The target is a putative toxin-antitoxin system toxin component of the PIN family.

Target sequence: MKIVLDTNVLVSAFISKQGQPAAVLDLAVTFPEIELILSQPILDEFKGVISRREVRERFGYSTKRIDQFVTTIRDASTTVEVKSDFKVIKEDPKDNFIVNTAVDGEAEFLISGDRHLRRLKRFKKVRIVSPRTMLGIIGDRFQELVISKDLE

Starting nanobody, numbered sequentially: QVQLQESGGGLVQAGGSLRLSCAASERKVRRGVVGWFRQGPGKEREFAAAITEKGNIIYYADSVKGRFTISRDNDKNTVYLQMNSLKPDDTAVYYCAALKNWLYNDPTEPEDYDYWGQGTQVTVSS

Predicted structure:
Amino acid sequence: MKIVLDTNVLVSAFISKQGQPAAVLDLAVTFPEIELILSQPILDEFKGVISRREVRERFGYSTKRIDQFVTTIRDASTTVEVKSDFKVIKEDPKDNFIVNTAVDGEAEFLISGDRHLRRLKRFKKVRIVSPRTMLGIIGDRFQELVISKDLE
Amino acid sequence: QVQLQESGGGLVQAGGSLRLSCAASERKVRRGVVGWFRQGPGKEREFAAAITEKGNIIYYADSVKGRFTISRDNDKNTVYLQMNSLKPDDTAVYYCAALKNWLYNDPTEPEDYDYWGQGTQVTVSS
């Protein structure tokens, strides 16, 4: 199963290890049955958001923590070069690199909390789902991976 | 209760080899990172090697690099430590451990690990 997380899902996972975004990311980097697809634009946007002083001070983490987390997810993922240039989202053109990453990485799922992305439901072969929905799909397909206490 | 069981310890002459095994009762028990640590006589517990569940990320302590090889067999729910070119200084109790949330923790730090085996003795004679 190949998946892409949008930048806000990655930010949420970094900030809170107890949430559904964190649970999806943990499964994606831990289990061989799930392949996390990344691209440099996603990593750059993610690092840009969590490096802001306002965000760091609000949530109380160091730049060393940022570097460790970025290194871990990069090493645990497949990085693809984004060659597609589909302009699916007109309201926020920067979101198109996320969709293009999913297409070029041949992802089955794009995990997003963004209303504009989720309203599409699908683009080409890519299904656009929430973190909560993704956990349900993983639970149904990979019942031996699911420990109900770990996925709450 | 999480159950990790080490095996394959024993007595070996210097220059010899041993293969340690770390078996888990269920896949969820060794989920994430599995690490090997060792504690020699009168020494603190130290990191030896660790491997992720995907097997794509491997860590070695400098003292064992090139001599020890960590690997895993997911079908058997088992992690192995192949120890070659053994030295008397490698004499220790060897522990396997599991770290579930490795995204937020250090695989080389023993205090970060969630589950521990009981250990297996390795003795290297001169």
């Amino acid at each position: 199963m190949k998946i892409v997380l949008d930048t806000n899902v990655l930010v949420s996972a970094f900030i809170s290890k107890q949430g559904q975004p964190a649970a999806v990311l943990d499964l994606a980097v831990t289990f061989p049955e799930i392949e996390l697809i990344l691209s440099q634009p996603i990593l750059d946007e993610f690092k840009g958001v969590i490096s802001r002083r306002e965000v760091r001070e609000r949530f109380g983490y160091s730049t060393k923590r940022i570097d460790q987390f970025v290194t871990t997810i990069r090493d645990a993922s497949t990085t693809v070069e984004v060659k597609s240039d589909f302009k699916v989202i007109k309201e926020d053109p920067k979101d198109n690199f996320i969709v293009n990453t999913a297409v070029d990485g041949e992802a089955e799922f794009l995990i997003s909390g963004d209303r504009h992305l989720r309203r599409l439901k699908r683009f080409k072969k890519v299904r656009i789902v929430s973190p909560r929905t993704m956990l349900g799909i993983i639970g149904d397909r990979f019942q031996e991976l699911v420990i109900s206490k770990d996925l709450e | 209760q999480v159950q990790l069981q080490e095996s394959g310890g024993g007595l070996v002459q210097a220059g010899g080899s041993l293969r340690l095994s770390c078996a888990a009762s269920e896949r969820k028990v060794r989920r994430g990172v599995v690490g090997w640590f060792r504690q020699g006589p009168g020494k603190e517990r130290e990191f030896a090697a660790a491997i992720t569940e995907k097997g794509n990320i491997i860590y070695y302590a400098d003292s064992v690099k090139g001599r020890f090889t960590i690997s895993r067999d997911n079908d058997k729910n088992t992690v192995y430590l192949q120890m070659n070119s053994l030295k008397p200084d490698d004499t220790a109790v060897y522990y396997c451990a599991a770290l579930k949330n490795w995204l937020y923790n250090d695989p080389t730090e023993p205090e970060d690990y969630d589950y521990w085996g009981q250990g297996t003795q390795v003795t290297v004679s001169s």

All structures and outcomes described here come from computation, and none has been measured experimentally.

The first mutant, K54D+N56M, alters the nanobody's CDR2. K54 hydrogen-bonds to the backbone of target A28 and I34 and lies against V29 through P32, while N56 bonds to the backbone of target D75. The pair is predicted to underperform the current lead, here the starting design. No reliable binding mode emerges. Aspartate cannot donate lysine's hydrogen bonds, nor methionine asparagine's, so either could be responsible.

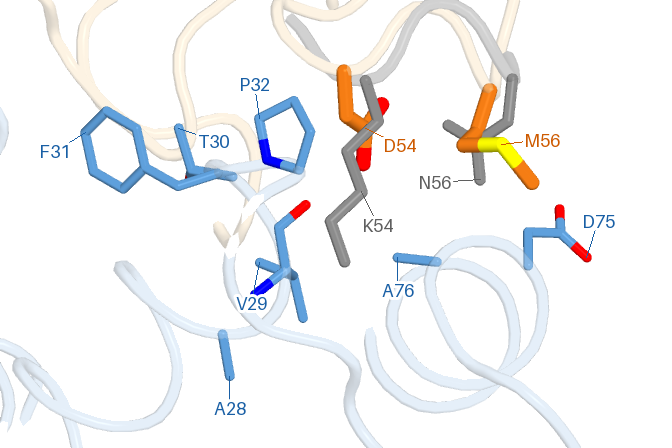
K54D+N56M overlaid on the earlier pose near target A28 through P32 and D75, with old side chains gray, new ones orange and target residues blue. Dashes in these pictures mark polar contacts in a single prediction; only those that persist from model to model count as bonds in the text.

K54N changes the same lysine alone. Incorporating it is predicted to reduce affinity, and the complex is again uncertain. Asparagine can donate hydrogen bonds, but it is neutral and probably too short to reach the backbone carbonyls that lysine serves.

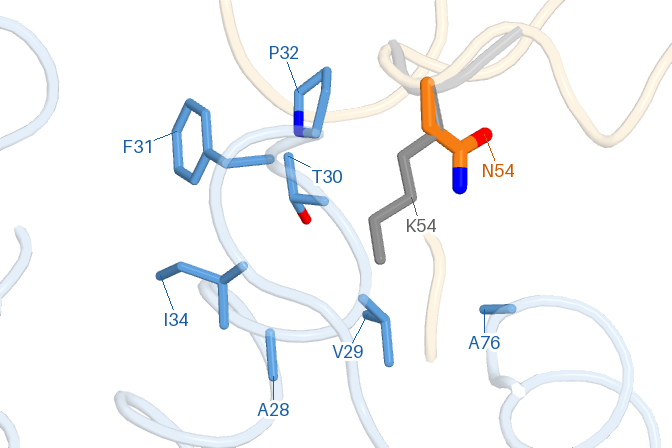
K54N overlaid on the earlier pose near target A28 through P32 and I34.

K28S+K100E replaces a CDR1 lysine resting on target I147 and a CDR3 lysine salt-bridged to target D150. In predicted binding, the advantage goes to the current lead. The mutant has no dependable pose. Glutamate facing D150 would turn attraction into repulsion, although the serine may also contribute.

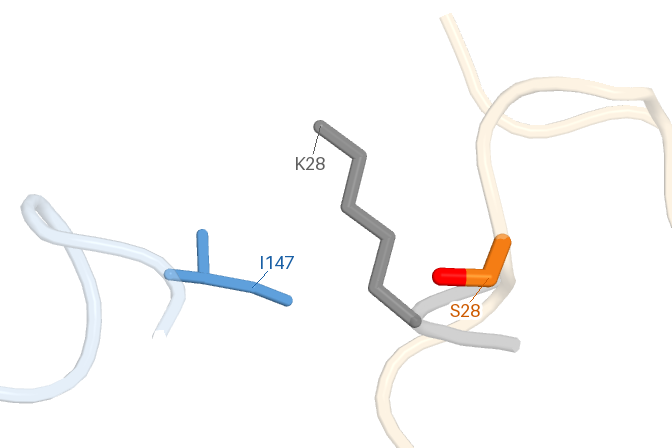
K28S overlaid on the earlier pose beside target I147.

I57M+L103R changes two hydrophobic residues: I57 contacts target D75 and A76, and L103 contacts target L25, V29 and T72, with a backbone hydrogen bond to R65. If tested, this mutant should come out behind the current lead. Its placement is unresolved. Burying arginine's charge on a largely nonpolar patch is a plausible cost, though it is not isolated here.

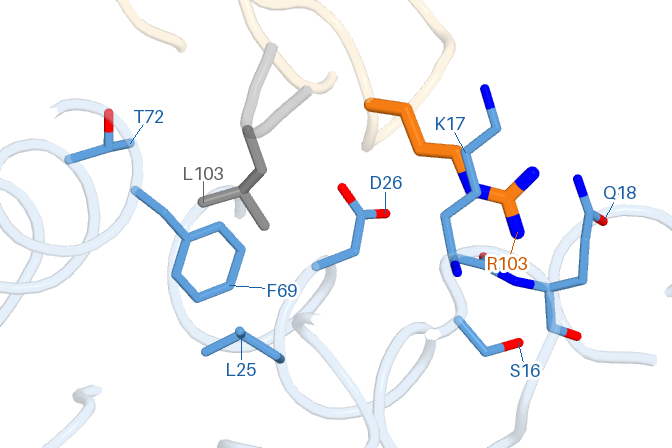
L103R overlaid on the earlier pose near target K17, L25, D26, F69 and T72.

K54N+I57F combines the earlier replacement of the backbone-binding lysine with an aromatic ring at the contact with target D75 and A76. It is predicted to underperform the current lead, with no convincing pose. Since K54N alone behaves similarly, this shows only that phenylalanine does not rescue it.

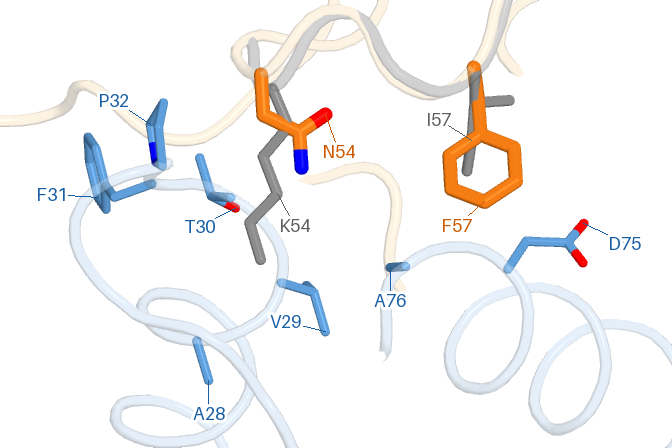
K54N+I57F overlaid on the earlier pose near target A28 through P32, D75 and A76.

G32K+L103M alters a CDR1 glycine that grazes target T30 and the leucine lying on target L25, V29 and T72. Incorporating both is expected to reduce affinity. The modelled arrangement is unreliable. Lysine may crowd the loop, or flexible methionine may fit less snugly than leucine, and the two effects cannot be separated.

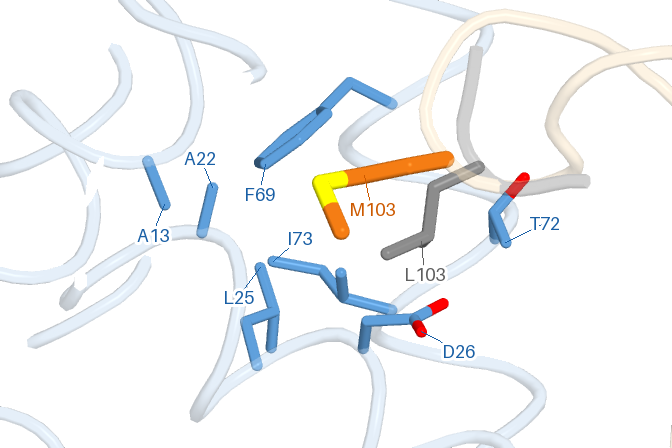
L103M near target A22, L25, F69, T72 and I73.

K28T+T52I replaces the lysine on target I147 and a CDR2 threonine with no consistent contact. Here the predicted advantage goes to the mutant, which becomes the current lead. T28 only brushes target F31 and E144, and I52 brushes T30. Binder K54 gains hydrogen bonds to the backbone of target T30 and A76, and L103 reaches target F69, while N56 loses its bond to D75. The benefit may therefore lie in how the loops settle.

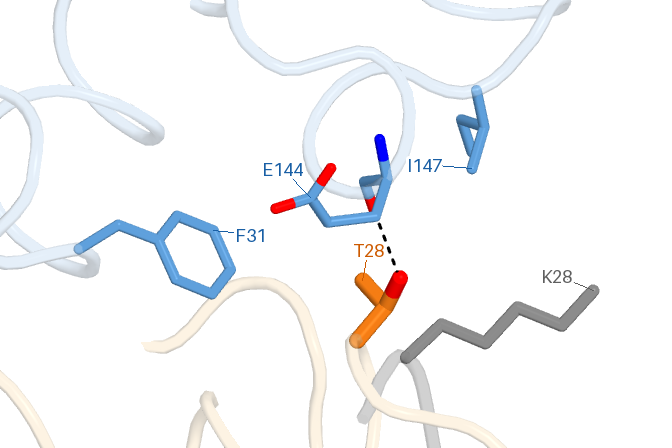
K28T near target F31, E144 and I147.

R30M replaces a CDR1 arginine that has no persistent contact with the target. If tested, it should come out far ahead of the current lead, and it is carried forward. Methionine makes no lasting contact either. Binder T28, R31 and K100 gain interactions with target S148, E144 and K149, respectively, while others disappear, including the salt bridge from binder R27 to E33. Removing one charge from a very basic loop may reposition it, but the contacts do not explain so large an effect.

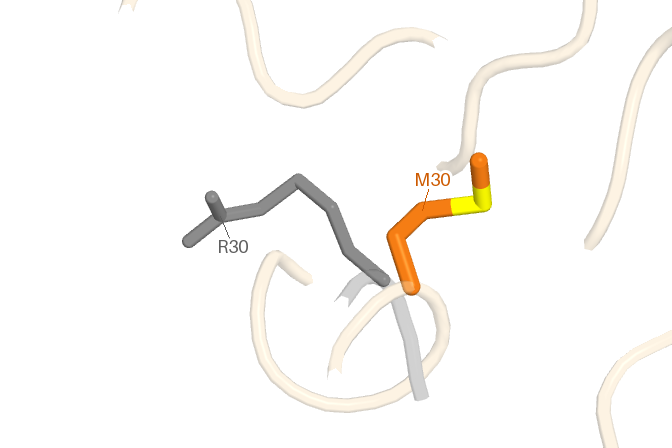
R30M, with no target residue close enough to be drawn.

T28K+I52T restores two starting residues. T28 now rests on target E144 and S148, and I52 lightly touches V29 and T30. The reversion is predicted to underperform the current lead. K28 merely skims target I147, S148 and L151, and T52 has no regular partner. Binder R27 regains its salt bridge to target E33, but R31 loses those to E33 and E144. This supports the T28 and I52 pair without showing which matters more.

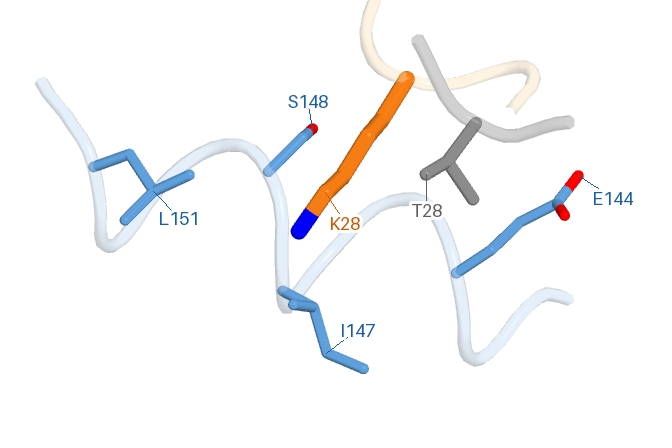
T28K near target E144, I147, S148 and L151.

R31Q+K54V removes two positive charges. Binder R31 lies on target F31 and pairs with E33 and E144, while K54 bonds to the backbone of target A28, T30, I34 and A76. Incorporating these substitutions is predicted to reduce affinity sharply. No credible pose remains. Glutamine cannot form salt bridges and valine's side chain cannot hydrogen-bond, so both may contribute.

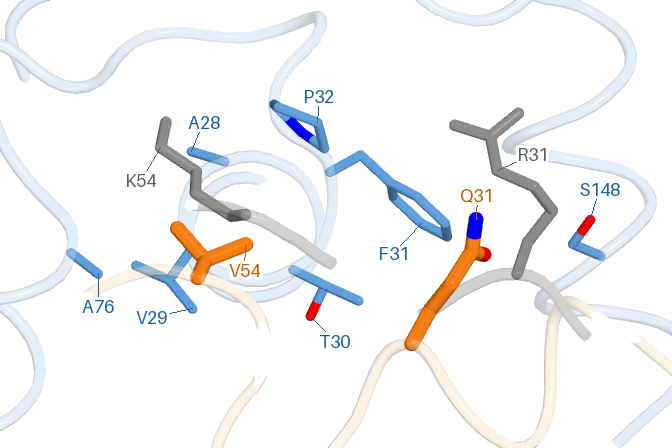
R31Q+K54V near target A28 through P32, A76 and S148.

R27K exchanges a CDR1 arginine, now salt-bridged to target E144, for another basic residue. Predicted binding is essentially a tie, and the current lead stays. K27 holds no stable contact, suggesting that this salt bridge adds little.

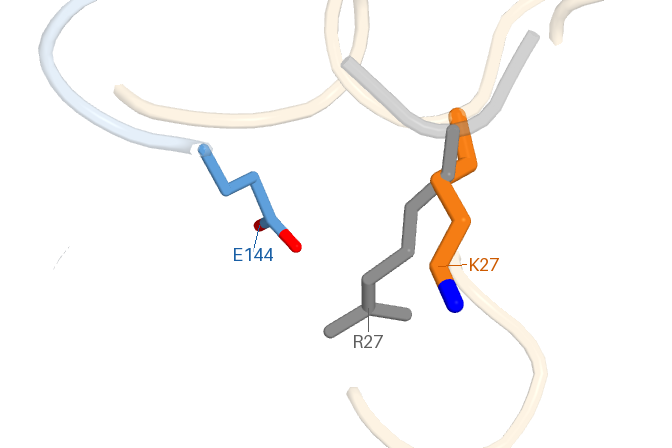
R27K beside target E144.

N105G+D106N alters two CDR3 residues, neither in sustained contact with the target. If tested, the mutant should come out ahead of the current lead, which it replaces. The G105 backbone hydrogen-bonds to target Q68, which N106 just touches. Binder N101, the W102 backbone and K54 gain bonds to target D26, T72 and the F31 backbone, respectively, although both salt bridges to E144 are lost. Glycine's flexibility or the removal of aspartate's charge may let CDR3 seat more closely.

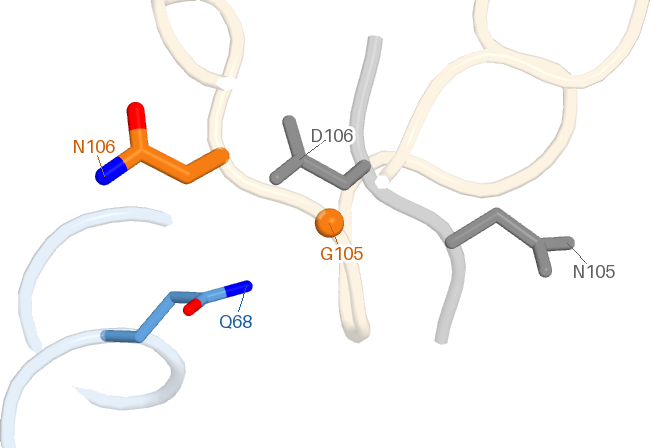
N105G+D106N beside target Q68.

G32H enlarges the binder glycine that grazes target T30. It is predicted to match the current lead and is not retained. Histidine lies against target K149 and hydrogen-bonds to it, but the backbone bonds from binder W102 to T72 and from G105 to Q68 vanish. The gain in CDR1 appears to be offset in CDR3.

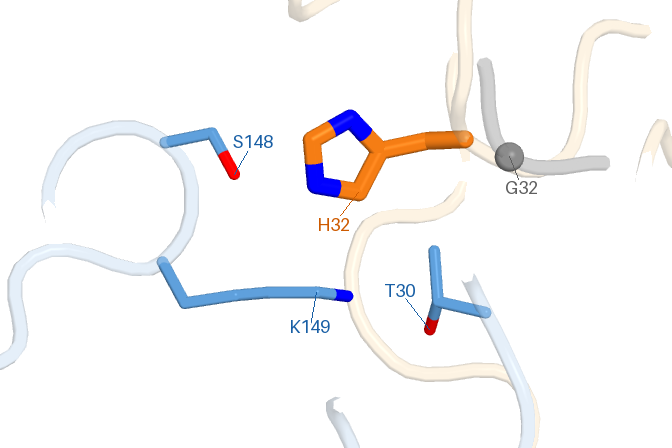
G32H near target T30, S148 and K149.

K54P replaces the lysine that now bonds to the backbone of target A28, F31 and I34 and contacts V29, T30 and A76. Incorporating proline is predicted to reduce affinity greatly, leaving no trustworthy pose. Like every other replacement tried here, it lacks lysine's reach and charged amine, and it may also distort CDR2.

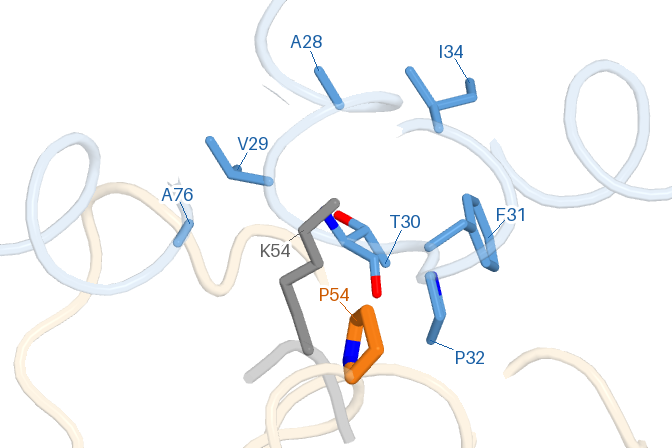
K54P overlaid on the earlier pose near target A28 through P32, I34 and A76.

W102K replaces the CDR3 tryptophan that covers target V29, T72, D75 and A76. In predicted binding, the current lead has a large advantage. Lysine forms hydrogen bonds with target D26 and the V29 backbone but packs only against T72. These polar contacts apparently cannot replace the broad surface buried by the indole ring.

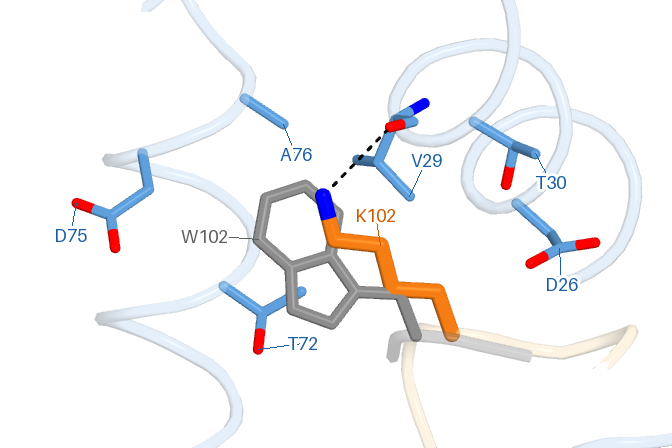
W102K near target D26, V29, T72, D75 and A76.

Y104V+N106T changes a CDR3 tyrosine that bonds to the backbone of target A13 and lies against K17 and F69, along with the asparagine brushing target Q68. If tested, it should come out far behind the current lead. Valine keeps only the K17 contact, threonine has no steady partner, and binder N101 loses its bond to target D26. Loss of tyrosine's ring and hydroxyl is the likelier cause, though neither substitution is examined alone.

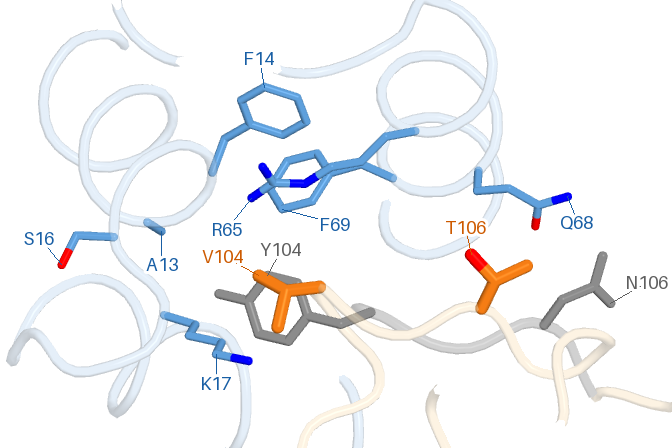
Y104V+N106T near target A13, K17, Q68 and F69.

The best design overall carries K28T+R30M+T52I+N105G+D106N. It is predicted to bind far better than the starting nanobody, with a confidently modelled interface.

Final sequence: QVQLQESGGGLVQAGGSLRLSCAASERTVMRGVVGWFRQGPGKEREFAAAIIEKGNIIYYADSVKGRFTISRDNDKNTVYLQMNSLKPDDTAVYYCAALKNWLYGNPTEPEDYDYWGQGTQVTVSS

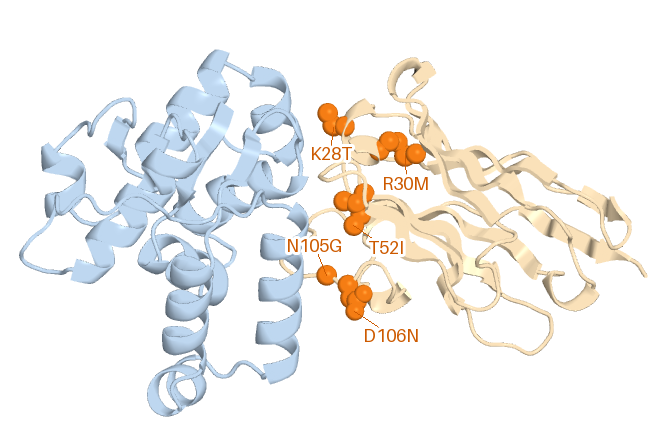
The final complex, with the target pale blue, the binder pale orange and side chains that differ from the start as orange spheres.

For this target, the predictions favor a long, positively charged donor at binder position 54, reaching the backbone around target A28, F31 and I34, and a large aromatic residue at 102, covering target V29, T72 and A76. On less direct evidence, they favor leucine at 103 against target L25, V29 and F69, tyrosine at 104 between target K17 and F69, and basic residues at 31 and 100 facing target E33 and D150. Around this core, they prefer methionine to arginine at 30, threonine at 28 together with isoleucine at 52, and glycine at 105 together with asparagine at 106. They disfavor shortening K54 or trading aromatic coverage for polar contacts, and probably also placing a charge at 103 or an acid opposite target D150.